# Side-chain swaps in a minibinder for the ribonuclease P protein

The target, the ribonuclease P protein component from Synergistota: MAPHFGFPRTSRLLHGWQFDLVFRTGRRVQGELVRLLFLDAPDGTTRIGMAVGKKQGKSFRRNRGRRLLREGVRRVVPWLRPGLWFVLTLRSAGLEAGGVEVYEDLARLLRARGFLSEDFPGVDWTPWEEKGP

The starting binder, 93 residues long: DDEESFKDLERLFNSPENQKAVALMQPFLELMGELFRLIAKKIRETAKSPADAERRIREVFDKFDEIIKEFMNLLAGPSFASLFPYEVEEDDQ

Predicted structure:
Amino acid sequence: MAPHFGFPRTSRLLHGWQFDLVFRTGRRVQGELVRLLFLDAPDGTTRIGMAVGKKQGKSFRRNRGRRLLREGVRRVVPWLRPGLWFVLTLRSAGLEAGGVEVYEDLARLLRARGFLSEDFPGVDWTPWEEKGP
Amino acid sequence: DDEESFKDLERLFNSPENQKAVALMQPFLELMGELFRLIAKKIRETAKSPADAERRIREVFDKFDEIIKEFMNLLAGPSFASLFPYEVEEDDQ
């Protein structure tokens, strides 16, 4: 049975002030394709939000960026360490990359910081109902 | 470019217009976080199910969002939101 890669509301940053807090006070790390901001969760619940820069291009490019981030995020959410809020942004090089590369960069950053549980299956980008490249 | 958006963000939070609001925002949010944690604990102790708890906790977050928006409007002004350089995925009510 393939795992279900959902991104439920319980795992999301949902309000503007949550994003403001993470952007203003969070610690920052970046890979080649993504940037990750994070802080200790004030509510003790792990949540992740996604943001795309207003200057990253026309609407179709920004929509593509949001899709790349969303597909990567939902494949790591089940294994995120408890007690953190995250904001994920896509660097311009990430807009030119594919979903696999964005996911791999995100997973690498999270693992390097110890933010993924030991049972994380790795960087296999195989959707639960369809196979990726 | 995300690099430009990130630099715009840093300029926004560090601008003289926002320094007073930013200086007050952090201790305010820390206090709200402590209060929220206590409220969430009480909700979990009284909830009928994990789903009931999650729903009730989200309702408290919605109220916190309104308070924080009013706080920022009073201290930094509404232009702060219009100058924010990122599009975020919010749950619009």

The site combines a target helix bearing W17, D20, F23 and R24 with neighboring strands and loops. Positive target residues abound, including R35, K55, R62, R66, R70 and R91. The binder meets them with three helices, an acidic N-terminus and a long C-terminal tail.

None of these binders has been made or tested, so all structures and outcomes are computed. Each step applies its swaps to the current lead, the best design so far.

## V to G at position 22, E to Q at 54, E to Y at 87

What happens when the binder trades away a valine and two acids?

The combination is expected to hurt, and the starting design remains the current lead. Beforehand, V22 in binder helix 2 rests on target R24, E54 in helix 3 touches target T10, and the tail's E87 forms salt bridges with target R62 and R66. Tyrosine cannot replace that charge, and glycine tends to loosen helices. Either could matter, but the variant cannot be placed reliably on the target, so its contacts are unknown.

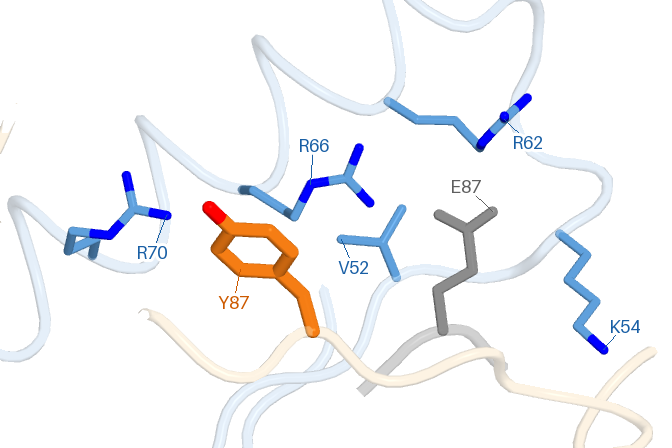
E to Y at position 87, overlaid on the earlier pose, with the old side chain gray, the new one orange and target V52, K54, R62, R66 and R70 blue. Throughout, dashed lines are the polar contacts of just the one model drawn; a bond that most other predictions lack is treated as absent in the text.

## F to R at position 13

How does arginine compare with an aromatic ring in helix 1?

It is predicted to stabilize the complex, and the swap is kept. Both side chains lie against target F23 and R24, but arginine also hydrogen-bonds to the backbone of target F23 and G26. Backbone carbonyls are often exposed where a helix ends, which may explain why a positive hydrogen-bond donor suits this spot on an already positive target.

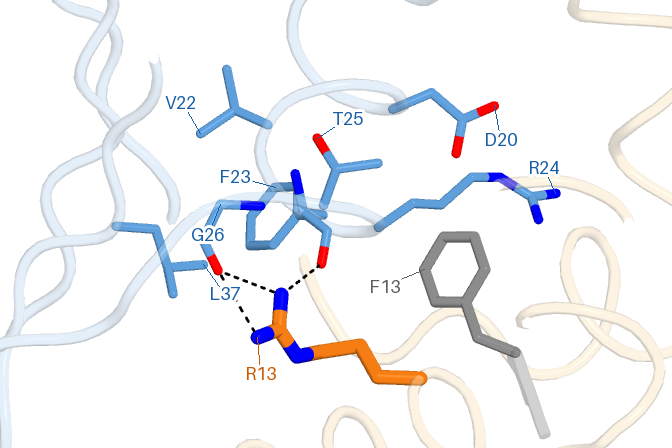
F to R at position 13, beside target F23, R24, T25 and G26.

## A to D at position 76, F to R at 80

What do two opposite charges in the tail do?

The computed effect is negligible, so neither is kept. Binder D76 forms a salt bridge with target R24, which alanine only grazes, but sits near the negative target D20. Binder R80 pairs with that aspartate while giving up phenylalanine's contact with target R24. Gains and costs may cancel.

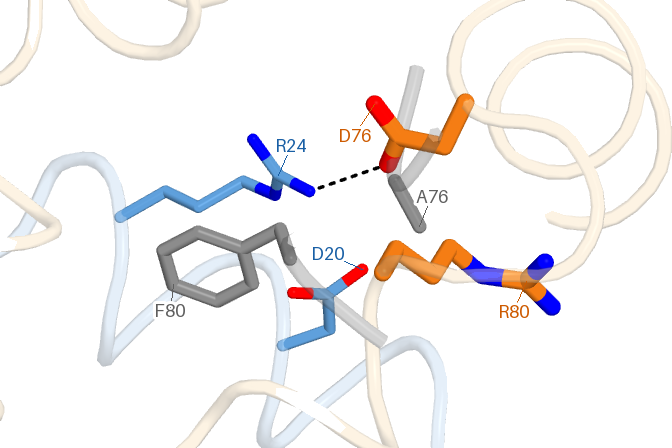
A to D at position 76 and F to R at 80, near target D20 and R24, with the old binder overlaid on the new pose.

## E to Q at position 4, I to N at 68, D to E at 91

Do three widely spaced swaps shift the balance?

Predicted binding hardly moves, and the current lead stands. Binder position 4 only brushes target K55 either way, and position 68 stays against target W17. Binder E91 preserves the salt bridge to target R9 and the backbone hydrogen bond to target L14.

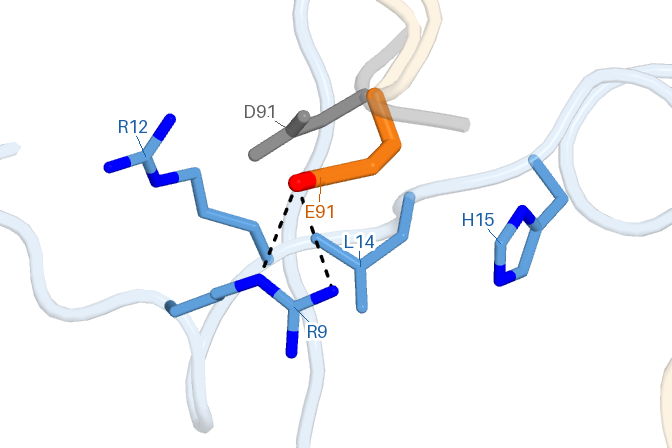
D to E at position 91, with target R9, R12, L14 and H15.

## E to D at position 3, F to Q at 61

What follows from a shorter N-terminal acid and an amide in helix 3?

Together they are computed to be strongly favorable, and both carry forward. Binder position 3 exchanges salt bridges with target R35 and R91 for a hydrogen bond and packing with target Q56. Binder F61 has no stable partner going into this step, whereas Q61 touches target T45. Helix 2 also gains contacts with target T25, P42 and D43. The binder may be seated better overall, but neither swap can be credited alone.

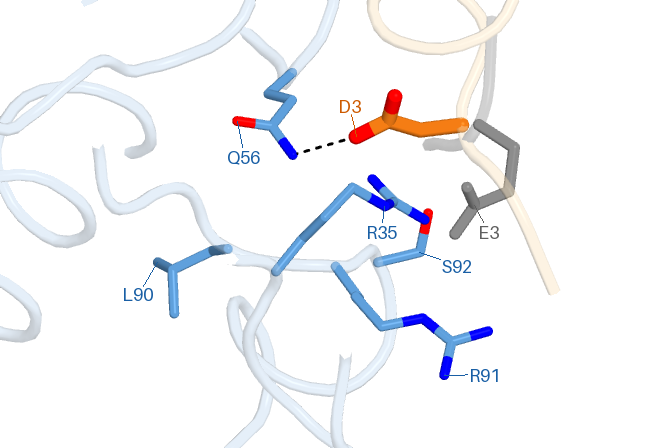
E to D at position 3, among target R35, Q56, R91 and S92.

## D to Q at position 3, S to R at 5, E to Q at 89

How does the binder fare with two acids neutralized and an arginine added?

This step is predicted to destabilize the complex greatly and is dropped. Binder Q3 loses the hydrogen bond to target Q56. Binder S5 nestles against target G53 and bonds to the backbone of target K54 and K55, while R5 keeps only the latter bond and leans on target K55 and Q56. Binder Q89 retains its backbone bond to target M50 but loses the salt bridge to target R70, and binder D8 loses its bridge to target K55. Added positive charge facing a positive surface is a plausible cause, as is bulk at position 5.

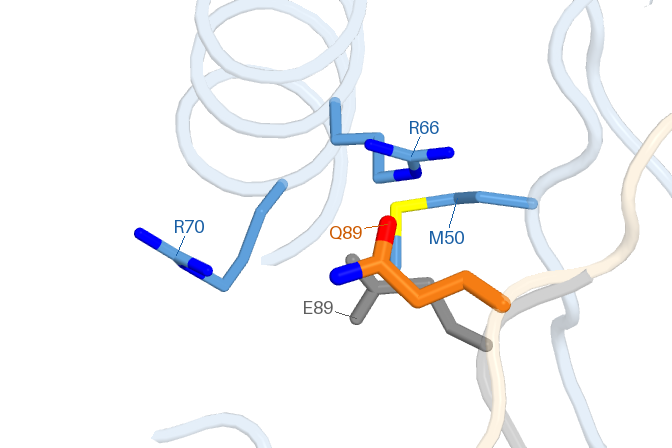
E to Q at position 89, near target M50, R66 and R70.

## A to Y at position 21, M to H at 72, P to Y at 85

What is the effect of three polar aromatic side chains?

They are expected to help, and all join the current lead. In helix 2, Y21 covers target R24 and T25, where alanine scarcely reaches. In helix 3, H72 keeps methionine's contacts with target D20 and L21, adding packing with target W17 and a hydrogen bond to target D20. The tail's Y85 lies along target K54 and R62, and its backbone bond moves from target K54 to V52. Broader coverage may explain the gain, though the contributions are not separated.

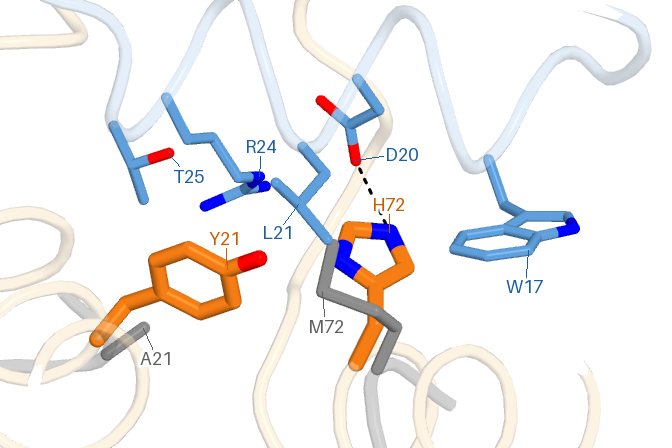
A to Y at position 21 and M to H at 72, with target W17, D20, L21, R24 and T25.

## I to M at position 68

Does an unbranched side chain in helix 3 make a difference?

No real difference is predicted, so isoleucine stays. Both residues touch target W17 and P42, suggesting that this contact does not demand an exact shape.

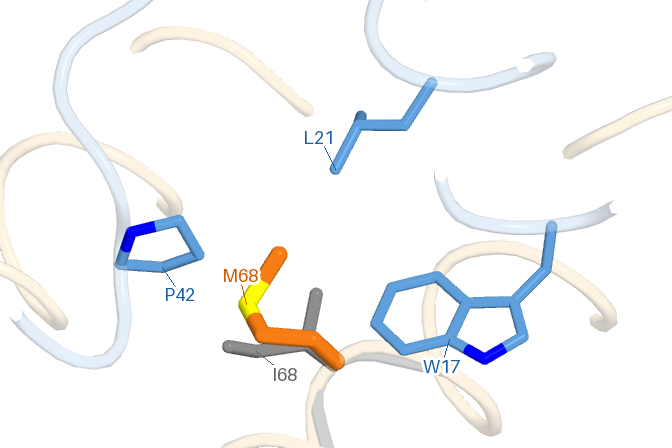
I to M at position 68, beside target W17, L21 and P42.

## Y to D at position 85, V to E at 88

What comes of making the tail more acidic?

The pair is computed to be neutral and is left behind. Binder D85 gains salt bridges with target R62 and R66 but loses packing with target K54. Binder E88 hydrogen-bonds to the backbone of target G16, replacing valine's contacts with target L14, H15 and F19. The polar gains may merely offset the lost packing.

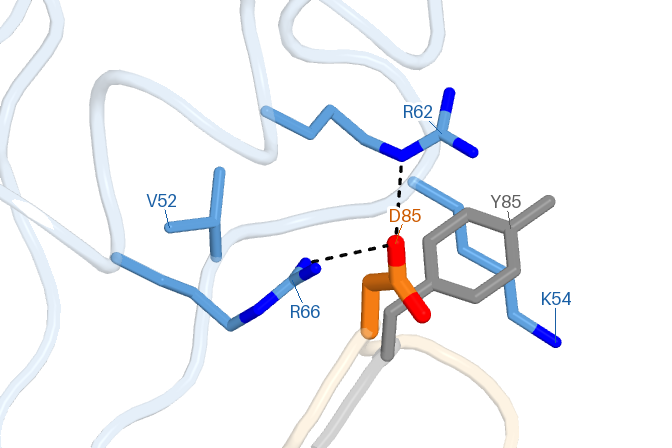
Y to D at position 85, with target V52, K54, R62 and R66.

## L to F at position 29, G to Y at 33, V to Q at 88

How do two rings in helix 2 and an amide in the tail fare?

They are expected neither to help nor to hurt, and the current lead holds. Binder F29 adds target T25 to leucine's contacts. Binder Y33 reaches target D40, A41 and R81, where glycine offers little. Binder Q88 trades valine's packing for a hydrogen bond to the backbone of target G16. Extra contacts evidently need not improve the prediction.

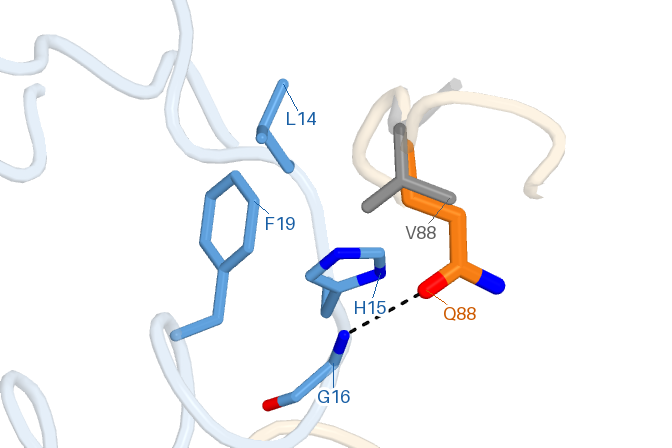
V to Q at position 88, near target L14, H15, G16 and F19.

## D to E at position 2, Y to K at 21

What about a longer N-terminal acid and a lysine in helix 2?

Predicted stability is much the same, so neither is adopted. Either acid bridges target R35 and R91. Binder K21 gives up the ring's packing and puts a positive charge beside target R24. The contacts do not explain why this costs so little.

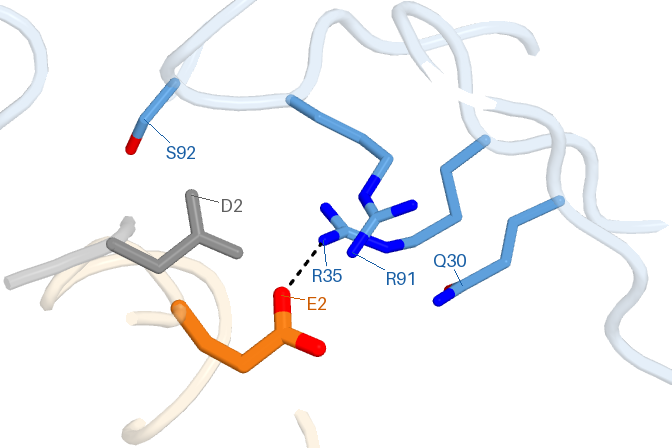
D to E at position 2, beside target Q30, R35, R91 and S92.

## I to V at position 68, E to M at 89

What happens with a smaller residue in helix 3 and a nonpolar one in the tail?

The computed result is a tie, leaving the current lead in place. Binder V68 still touches target W17 and P42, while binder M89 settles against target R9, R12 and L14. By now binder E89 only skims target L14, so its charge is probably dispensable.

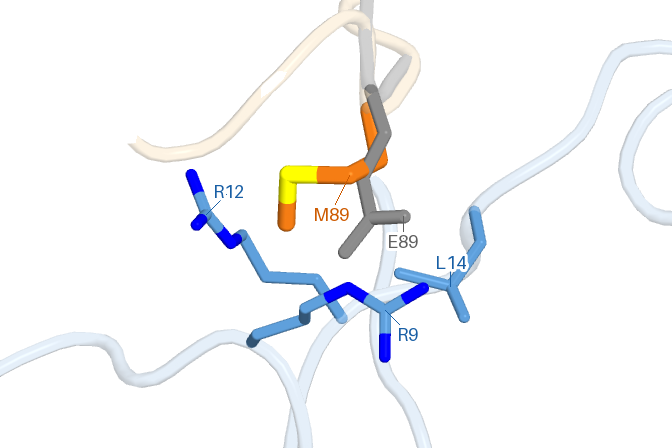
E to M at position 89, with target R9, R12 and L14.

## F to D at position 80

How does an acid compare with this ring in the tail?

Little change in binding is expected, and phenylalanine remains. Binder F80 rests on target F23 and R24 and bonds through its backbone to target D20, whereas D80 finds no lasting partner. Binder Y86 gains contact with target F23, which may compensate.

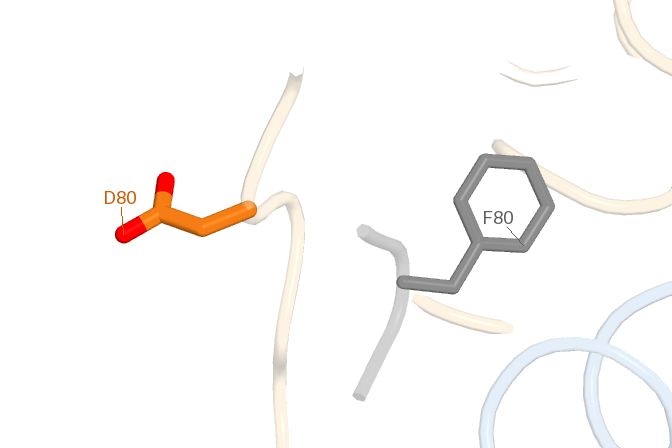
F to D at position 80, with the old binder overlaid on the new pose and no target residue near enough to draw.

## F to W at position 84

Does ring size matter at this tail position?

Tryptophan is computed to be about as favorable as phenylalanine, which stays. Both fit against target F23, A51, V52, G53 and T89, so the larger ring finds no new partner.

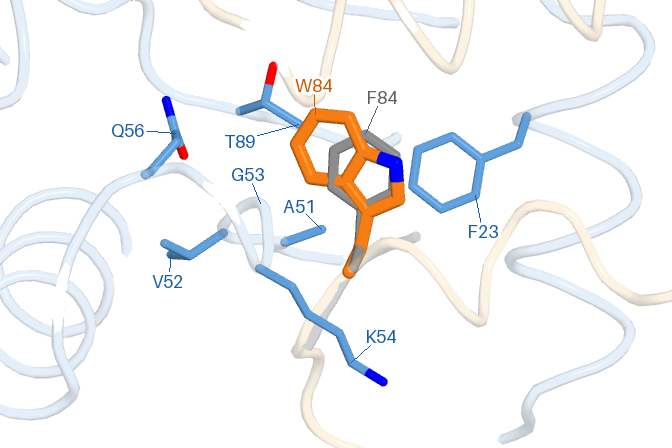
F to W at position 84, among target F23, A51, V52, G53 and T89.

## L to M at position 29, M to I at 32

What does reshaping the nonpolar side chains of helix 2 do?

The complex is predicted to be about equally stable, and the swaps are not kept. Binder M29 adds target T25 to its contacts with target L21 and P42, and binder I32 meets target P42 more fully. Binder H72 loses contact with target L21, perhaps offsetting these gains.

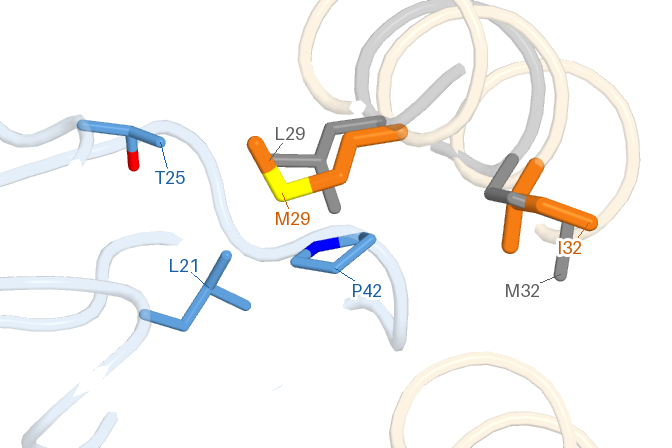
L to M at position 29 and M to I at 32, near target L21, T25 and P42.

## Y to F at position 21

What happens when this helix 2 ring loses its hydroxyl?

The swap is expected to be neutral, so tyrosine stays. Phenylalanine still covers target R24 and T25 and also touches target L21, suggesting that the hydroxyl contributes little.

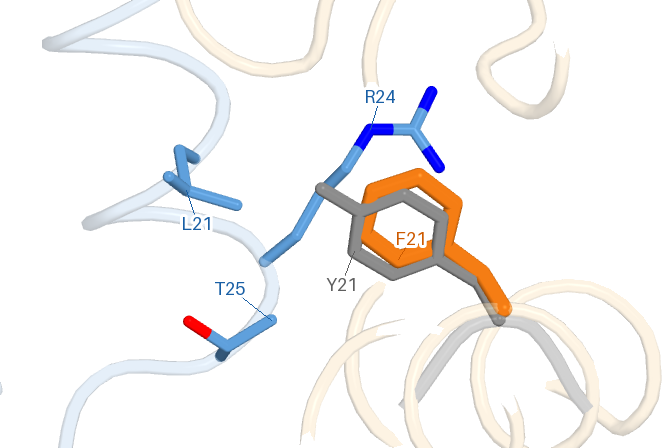
Y to F at position 21, beside target L21, R24 and T25.

## The resulting design

The best design overall: DDDESFKDLERLRNSPENQKYVALMQPFLELMGELFRLIAKKIRETAKSPADAERRIREVQDKFDEIIKEFHNLLAGPSFASLFYYEVEEDDQ

It carries E to D at position 3, F to R at 13, A to Y at 21, F to Q at 61, M to H at 72 and P to Y at 85. Its modelled interface is confident, and it is predicted to bind far better than the start.

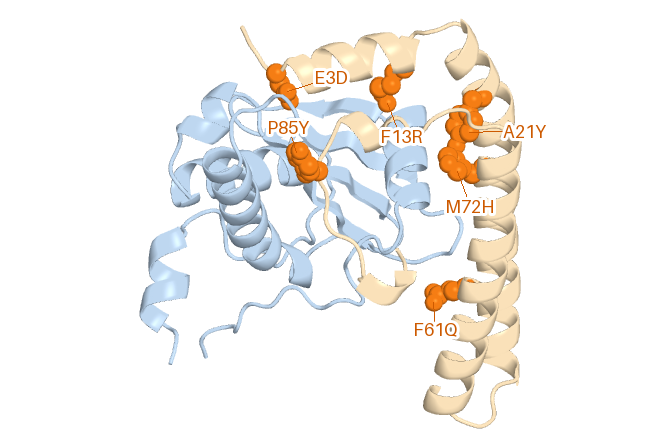
The final complex, with the target pale blue, the binder pale orange and side chains that differ from the start as orange spheres.

## What this target wants

The predictions favor acids facing the target's positive patches: binder D2 and D3 near target R35, binder D8 at target K55, and binder E87 at target R66 and R70. They also favor hydrogen-bond donors that reach the target's backbone, here a small serine at position 5 and arginine at 13, the only gain traced to a single swap.

Around the target helix and nearby loop, the favored binder has a ring at 21, glutamine at 61 and histidine at 72, each introduced alongside other swaps. Its tail sets an aromatic residue at 84 against target F23 and A51, and pairs its backbone with target V52 and K54. Binder positions 21, 29, 68, 80, 85 and 88 tolerate varied side chains with little predicted effect.

The predictions argue against combinations that remove engaged acids while putting glycine at 22 or a bulky positive residue at 5. They also give little reward for new salt bridges bought at the cost of existing packing.